Engineer: The target is a DUF2147 domain-containing protein from Gammaproteobacteria, possibly a single domain of it: MKNLLVPFLILFSSWSYGQEYIGQWTVDRIAASAISNMSEDEANKFLSLAISYEDGKATVGTDTCSEVSYQTEMFNERDLHSYHRVFFSDLGIENLESVENIEIFCGGKPWRVFGSFVIQAGTKIFLSYSGYIYELAKKNT

The starting design is a 68-residue minibinder: SLAEVRAFLAKLSFQAYEAAQRAIFKFKRRGGSDFDRLREELEFYFNEDQIEFILDNVDAFIDYFFGN

Predicted structure:
């Protein structure tokens, strides 16, 4: 009688970078503002803008990058305040210890458009632009 | 000095201000000695004279952005 060795390889790859920002979005609201040269009227013009972040491609309104790369880094609250001039309480994320800071490059260079500085706070996605922080809403497909 | 840093920053567009702040943060986070990488990051946003000023005054920029 042969002993059948059944290798039960339980490889729980629970480590997830959480690319929750990948997908289709609309700009839902201004969540916070800090020091800015952009007026509220100018800032409001980005509301409802359609945004798509995909592997290798991103679209922000009519601006498209066909060779996008995403640089991600974990930020604590001090890091967030240093980069985006807001605290976790300003974004309603006091329950978190850290966020993902995502910088978007096009063709190896900084992509200088609205939506190129992304903050992923769990399932919530924010954008930093000109001293305003916008929250995104998931687009229904 | 901090006064010179403040005067330098006051002349920048907001996008350039944010670029300086972010580059200095990354420099500090990498241990505060990788001037070549800092220069590379600044070249996207600044001319040579501005870059030399930032590099020459790195500690004052760190204090301005992250002091207190």
């Amino acid at each position: 009688m042969k002993n059948l060795l059944v290798p039960f390889l339980i490889l729980f790859s629970s480590w997830s970078y959480g690319q929750e920002y990948i997908g289709q979005w609309t700009v839902d609201r201004i969540a916070a503002s800090a020091i800015s040269n952009m007026s509220e009227d100018e800032a409001n013009k980005f509301l409802s803008l359609a945004i798509s972040y995909e592997d290798g491609k991103a679209t922000v309104g009519t601006d498209t990058c066909s060779e996008v790369s995403y640089q991600t880094e974990m930020f604590n609250e001090r890091d967030l305040h240093s980069y985006h001039r807001v605290f976790f309480s300003d974004l309603g994320i006091e329950n978190l210890e850290s966020v993902e800071n995502i910088e978007i490059f096009c063709g190896g260079k900084p992509w200088r458009v609205f939506g190129s500085f992304v903050i992923q706070a769990g399932t919530k996605i924010f954008l930093s632009y000109s001293g305003y922080i916008y929250e995104l809403a998931k687009k229904n497909t | 000095s901090l006064a010179e840093v403040r005067a330098f920053l006051a002349k920048l567009s907001f996008q350039a201000y944010e670029a300086a702040q972010r580059a200095i943060f990354k420099f500090k986070r990498r241990g505060g000695s990788d001037f070549d990488r800092l220069r590379e990051e600044l070249e996207f946003y600044f001319n040579e004279d501005q870059i030399e000023f930032i590099l020459d005054n790195v500690d004052a920029f760190i204090d301005y952005f992250f002091g207190n």

How does it sit on the target?

Analyst: The model cannot place it with confidence. Every structure and outcome here is a computed prediction, plausible but never checked by measurement. Each design is compared with the template, meaning the best design so far.

Engineer: What do the binder substitutions S1G/Q21L do?

Analyst: They are predicted to boost binding, and this becomes the template. The binder now has a defined position, with Leu21 on helix 2 grazing the target's Ser82, Tyr83 and Arg85. Gly1 makes no lasting contact. A hydrophobic side chain near the tyrosine may help, though neither substitution is tested alone.

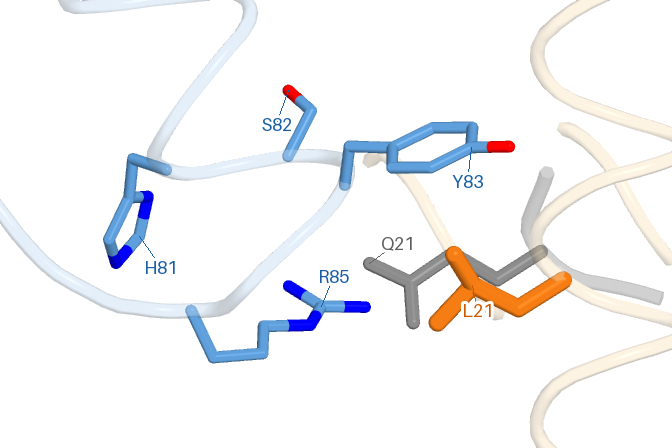
Q21L near the target's Ser82, Tyr83 and Arg85, with the old side chain gray, the new one orange and target residues blue. Only one of the repeated predictions is pictured each time, with dashes for its possible hydrogen bonds; the text counts only contacts that most of the models share.

Engineer: And K26G/R29M/F44L?

Analyst: Computed binding goes down sharply, and the placement becomes uncertain. In the template, Lys26 pairs with the target's Glu103, Arg29 with its Glu73 and Asp79, and Phe44 on helix 3 rests against its Lys109 and Pro110. Removing two positive charges from an acidic patch while shrinking an aromatic contact offers several possible causes.

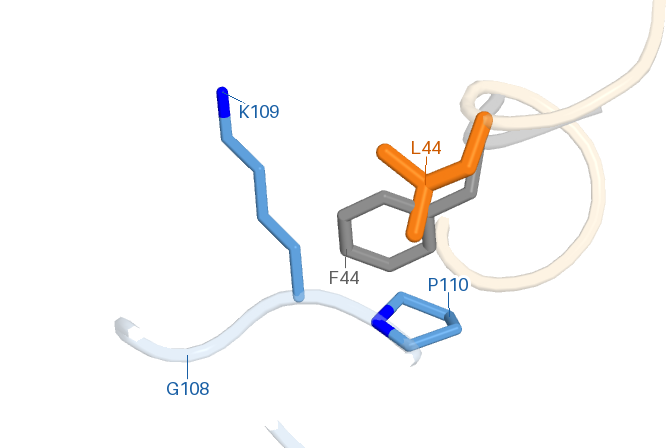
F44L overlaid on the template's pose, beside the target's Lys109 and Pro110.

Engineer: What about E18T/R22E, both on helix 2?

Analyst: That scores far below the template, with no reliable docking. Glu18 only brushes the target's Ser130 and Gly131, while Arg22 lies against its Tyr83 and Phe117. A carboxylate probably suits those rings poorly, but Thr18 may share the blame.

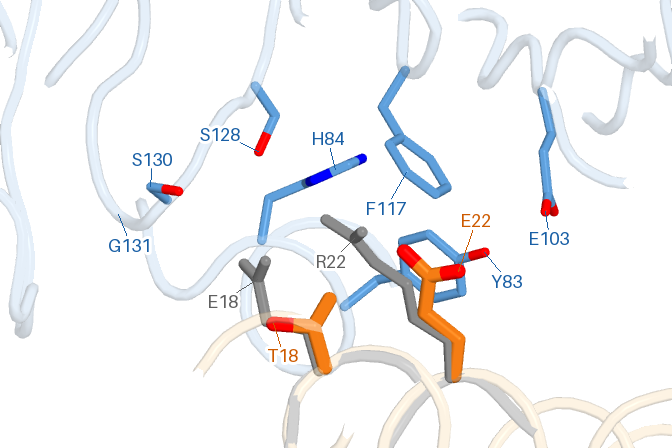
R22E and E18T overlaid on the template's pose, near the target's Tyr83, Phe117 and Ser130.

Engineer: How does R22H fare?

Analyst: It comes out ahead in the prediction and is carried forward. His22 keeps the packing against the target's Tyr83 and Phe117 and adds a hydrogen bond to the Tyr83 backbone. A compact ring that can both pack and hydrogen-bond seems well matched to this spot.

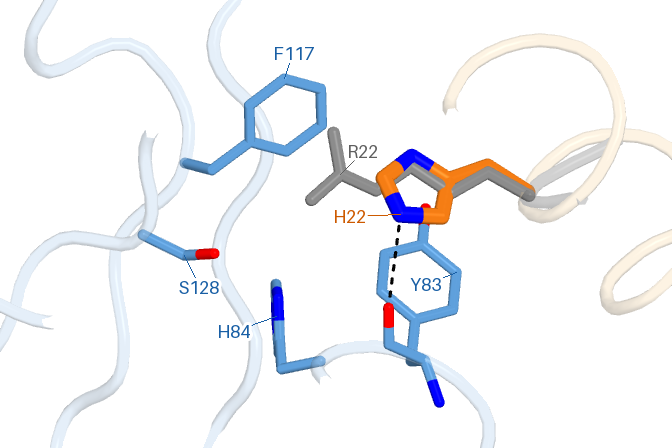
R22H beside the target's Tyr83 and Phe117.

Engineer: What happens with K26L?

Analyst: It is predicted to weaken binding greatly, leaving no dependable pose. Lys26 lies against the target's Tyr83 and forms a salt bridge with its Glu103. Leucine can pack but has no charge, which suggests that this template relies on the bridge.

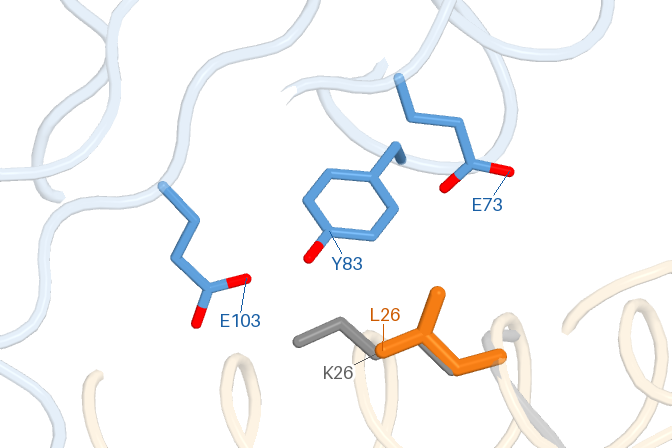
K26L overlaid on the template's pose, near the target's Glu73, Tyr83 and Glu103.

Engineer: And Q15W/F25A?

Analyst: The pair falls far behind in the prediction, and the binder has no settled position. Gln15 hydrogen-bonds to the target's Arg112, and Phe25 nestles among its Phe75, Asp79, Ser82 and Tyr83. Alanine would leave that space largely empty, though the bulky Trp15 could also interfere.

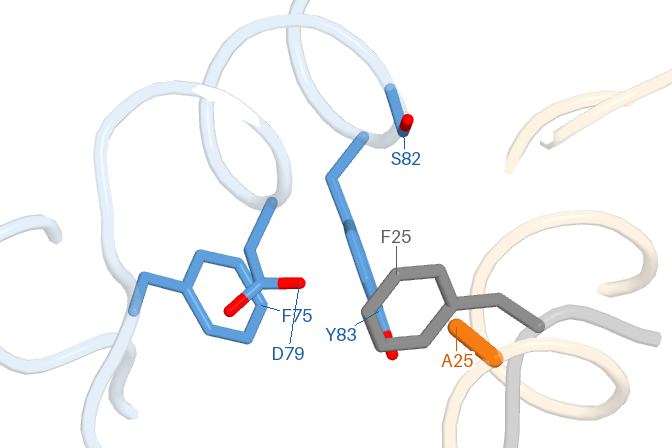
F25A among the target's Phe75, Asp79, Ser82 and Tyr83.

Engineer: What does R29K/F65L/N68E bring?

Analyst: Computed binding goes up, and all three join the template. Lys29 keeps the salt bridge to the target's Asp79 but gives up arginine's bonds to Glu73 and Met74. On helix 4, the backbone of Leu65 hydrogen-bonds to the target's Arg85, which Phe65 only grazes, and Glu68 gains a salt bridge to its Arg78. These gains may offset the losses, which include Lys26's packing on Tyr83.

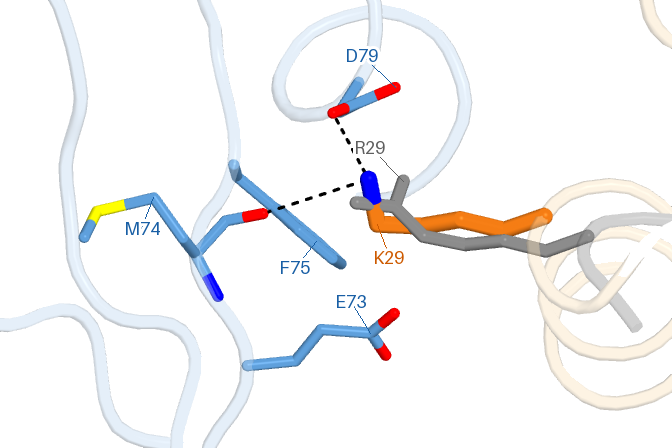
R29K near the target's Glu73, Met74, Phe75 and Asp79.

Engineer: How about Q15E/E18Q/E41R?

Analyst: Together they are predicted to diminish binding severely. Glu15 loses glutamine's hydrogen bond to the target's Arg112 and hardly reaches it, while Gln18 stays at the fringe near the target's Ser130. Arg41 on helix 3 gains a salt bridge to the target's Glu103 where Glu41 has no stable partner. The contacts do not fully explain so large a drop.

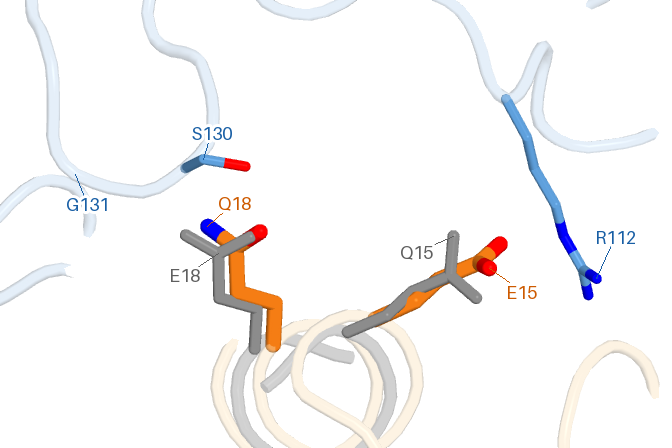
Q15E and E18Q near the target's Arg112, Ser130 and Gly131.

Engineer: What about K26L/E41R?

Analyst: This scores above the template and replaces it. Arg41 takes over the bridge to the target's Glu103, while Leu26 packs against its Glu73, Phe75 and Tyr83. The binder's Leu21 now packs on Tyr83 and its Arg30 pairs with Glu73, although Gln15 loses its bond to Arg112. K26L alone is costly in an earlier template, so leucine probably works here because another residue supplies the charge.

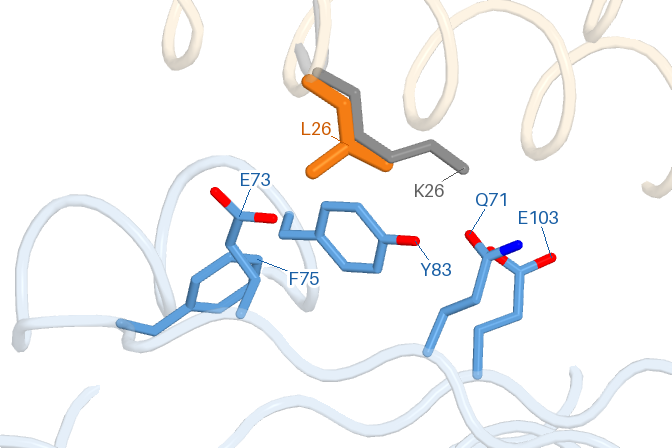
K26L near the target's Glu73, Phe75, Tyr83 and Glu103.

Engineer: What is the effect of F66W on helix 4?

Analyst: Computed binding drops steeply. Phe66 sits against the target's Ser82, whereas Trp66 only skims Ser82 and Arg78. The larger ring apparently cannot settle in the same place.

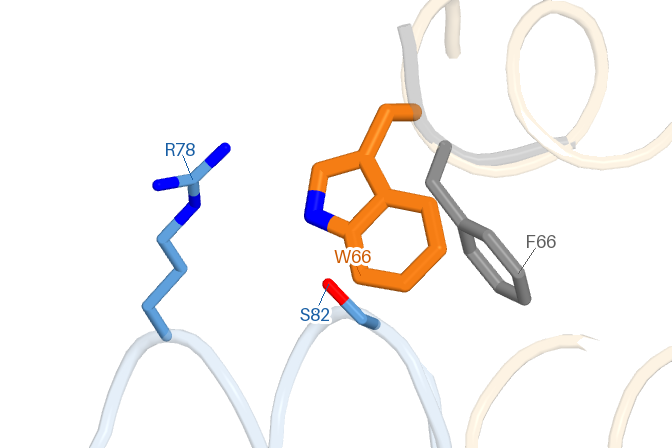
F66W beside the target's Arg78 and Ser82.

Engineer: And F25L?

Analyst: It scores far below the template, and the model no longer places the binder reliably. Leucine is still hydrophobic, but it probably lacks the size and flat face that Phe25 presents to the target's Phe75 and Tyr83.

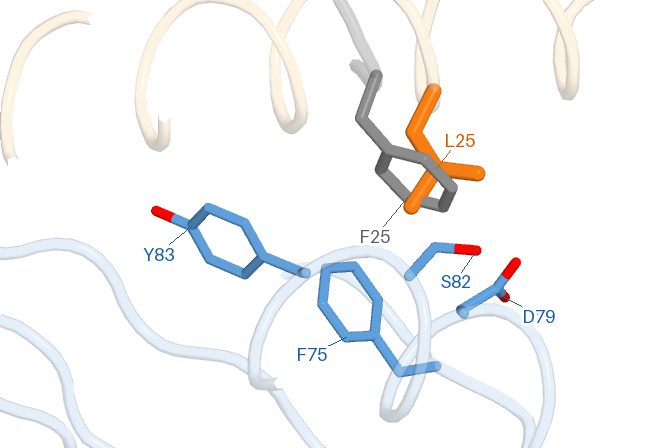
F25L among the target's Phe75, Asp79, Ser82 and Tyr83.

Engineer: How does F25Y/Y45D/F66S do?

Analyst: It is predicted to weaken binding heavily, with no trustworthy pose. Tyr25 adds a hydroxyl to a closely surrounded ring, Asp45 removes the aromatic that covers the target's Pro110 and Arg112, and Ser66 removes the one against its Ser82. With three packing sites altered, tyrosine at position 25 cannot be judged separately.

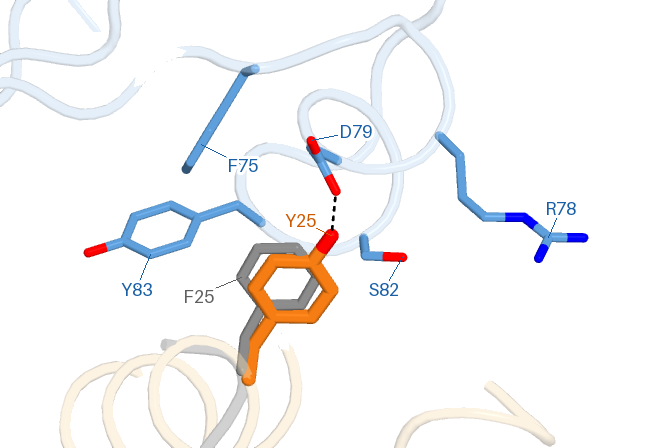
F25Y among the target's Phe75, Asp79, Ser82 and Tyr83.

Engineer: What about L21N/H22R?

Analyst: It comes out behind in the prediction. Asn21 trades packing on the target's Tyr83 for hydrogen bonds to its Ser82 backbone and Arg85. Arg22 keeps its hold on Tyr83 and bonds to the target's His84 and Ser128, but leaves Phe117. The binder's Phe44 also shifts from Lys109 and Pro110 to Arg112. The added polar contacts seem not to repay the lost packing.

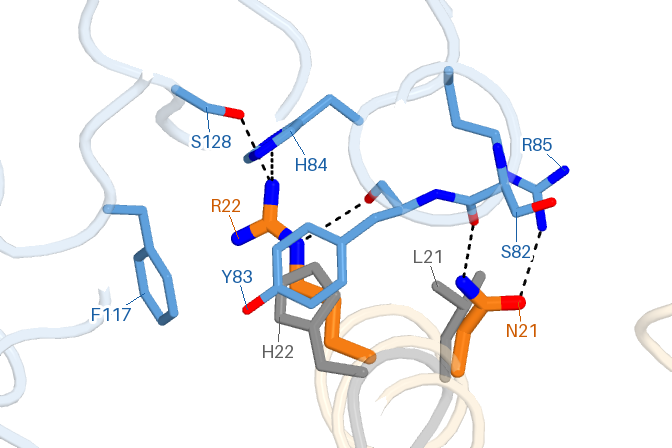
H22R and L21N near the target's Ser82, Tyr83, His84, Arg85 and Phe117.

Engineer: And Q15D/Y45E/L65K?

Analyst: Computed binding goes down a long way. Asp15 loses touch with the target, and Glu45 exchanges tyrosine's packing for a salt bridge to the target's Arg112. Lys65 bonds to the target's Ser82 backbone but puts a positive charge beside its Arg85. The binder's Phe14 and Leu21 lose packing too, so repulsion and a looser fit may both contribute.

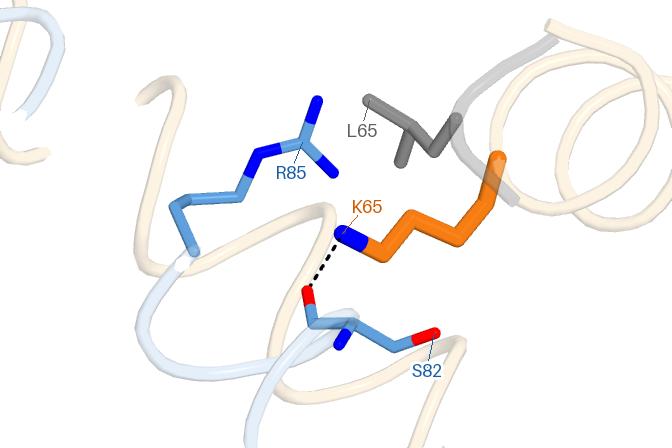
L65K beside the target's Ser82 and Arg85.

Engineer: What comes of F14K/E18I/K29Q?

Analyst: The design lands far behind in the prediction, without a clear placement. Phe14 packs against the target's Ile35, Ser36, Asn37 and Ser130, and lysine is probably a poor stand-in for that ring. Gln29 cannot form the salt bridge to the target's Asp79, and Ile18 removes a charge at the edge. Their separate costs are unknown.

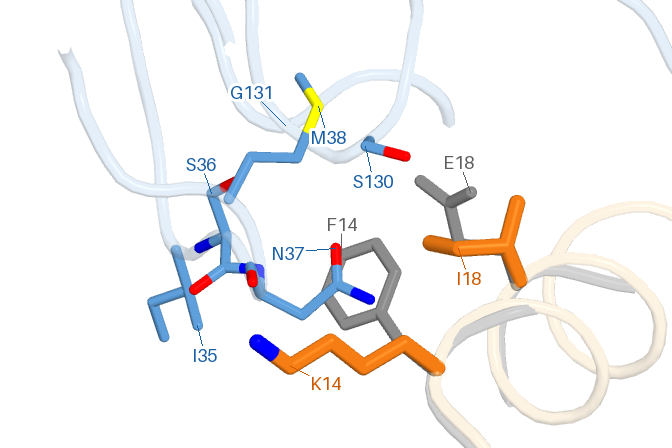
F14K and E18I overlaid on the template's pose, near the target's Ile35, Ser36, Asn37 and Ser130.

Engineer: How about F44E/Y45N on helix 3?

Analyst: That is predicted to diminish binding. Both original rings lie against the target's Pro110, with Phe44 also on Lys109 and Tyr45 on Arg112. Glu44 forms a salt bridge to Arg112 instead, and Asn45 only brushes it. The charge pair seems to be worth less than the aromatic cover.

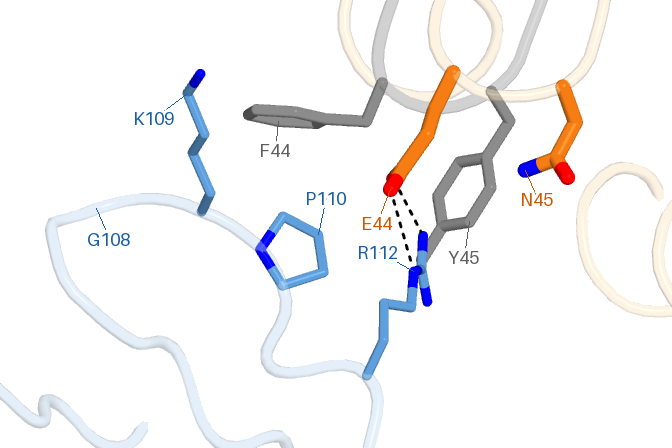
F44E and Y45N near the target's Lys109, Pro110 and Arg112.

Engineer: What do L12V/Q15E do?

Analyst: They are predicted to strengthen binding, and both enter the template. Glu15 forms a salt bridge with the target's Arg112, which Gln15 only grazes, and the binder's aromatic residues are all retained. Position 12, in a loop, makes no lasting contact either way. The bridge is the likelier cause, but it is not isolated, and it fails to form in Q15E/E18Q/E41R, so context seems to matter.

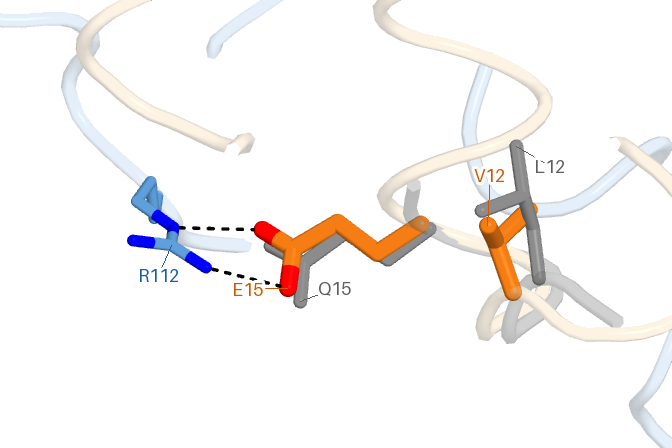
Q15E and L12V with the target's Arg112.

Engineer: And F44D?

Analyst: It scores below the template. Asp44 leaves the target's Lys109 and Pro110 to pair with its Arg112, to which Tyr45 now hydrogen-bonds. Meanwhile the binder's Glu15 loses its own bridge to that arginine, and Leu26 comes away from the target's Glu73 and Phe75. As with Glu44, an acid appears to trade useful packing for a charge pair.

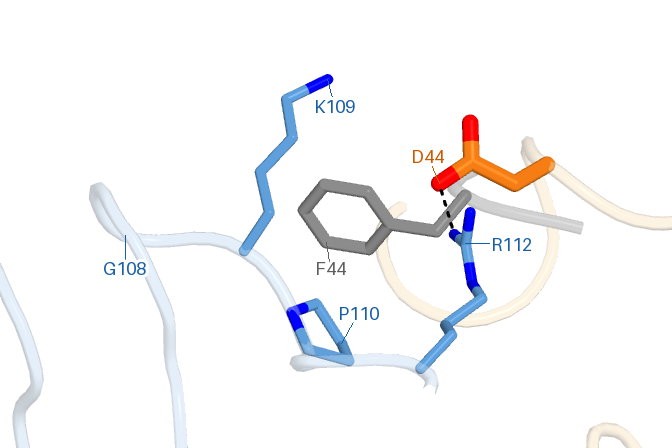
F44D near the target's Lys109, Pro110 and Arg112.

Engineer: Which design is best overall?

Analyst: The template that includes L12V/Q15E. It scores far above the start and has a confidently predicted interface. It carries S1G/L12V/Q15E/Q21L/R22H/K26L/R29K/E41R/F65L/N68E and reads: GLAEVRAFLAKVSFEAYEAALHAIFLFKKRGGSDFDRLRERLEFYFNEDQIEFILDNVDAFIDYLFGE

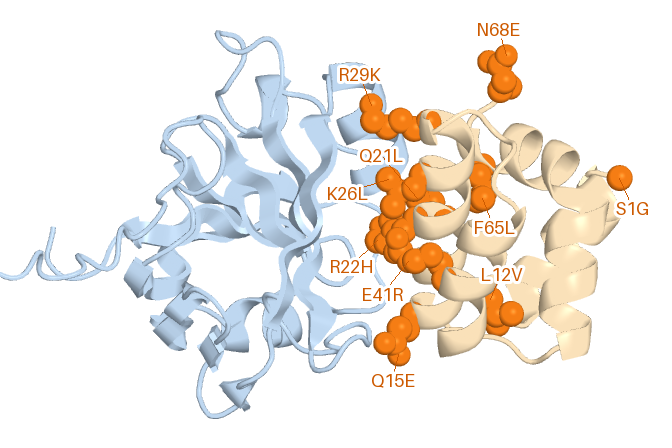
The final complex, with the target pale blue, the binder pale orange and side chains that differ from the start as orange spheres.

Engineer: So what does this target want from a binder?

Analyst: The predictions favor a helix 2 that packs around the target's Phe75 and Tyr83. On the binder, that means Phe25 at the center, leucines at 21 and 26, and His22 packing while it bonds to the Tyr83 backbone. Phe14, Phe44, Tyr45 and Phe66 extend the aromatic contact outward, and the Leu65 backbone bonds to the target's Arg85.

Around that core, they favor complementary charges: the binder's Lys29, Arg30 and Arg41 against the target's Asp79, Glu73 and Glu103, and Glu15 against its Arg112. They disfavor shrinking Phe25, enlarging Phe66, leaving the target's Glu103 unpaired, and giving up packing for polar contacts, as with acids at 44. On evidence from combined substitutions only, an acid at 22 and a positive charge at 65 are also best avoided.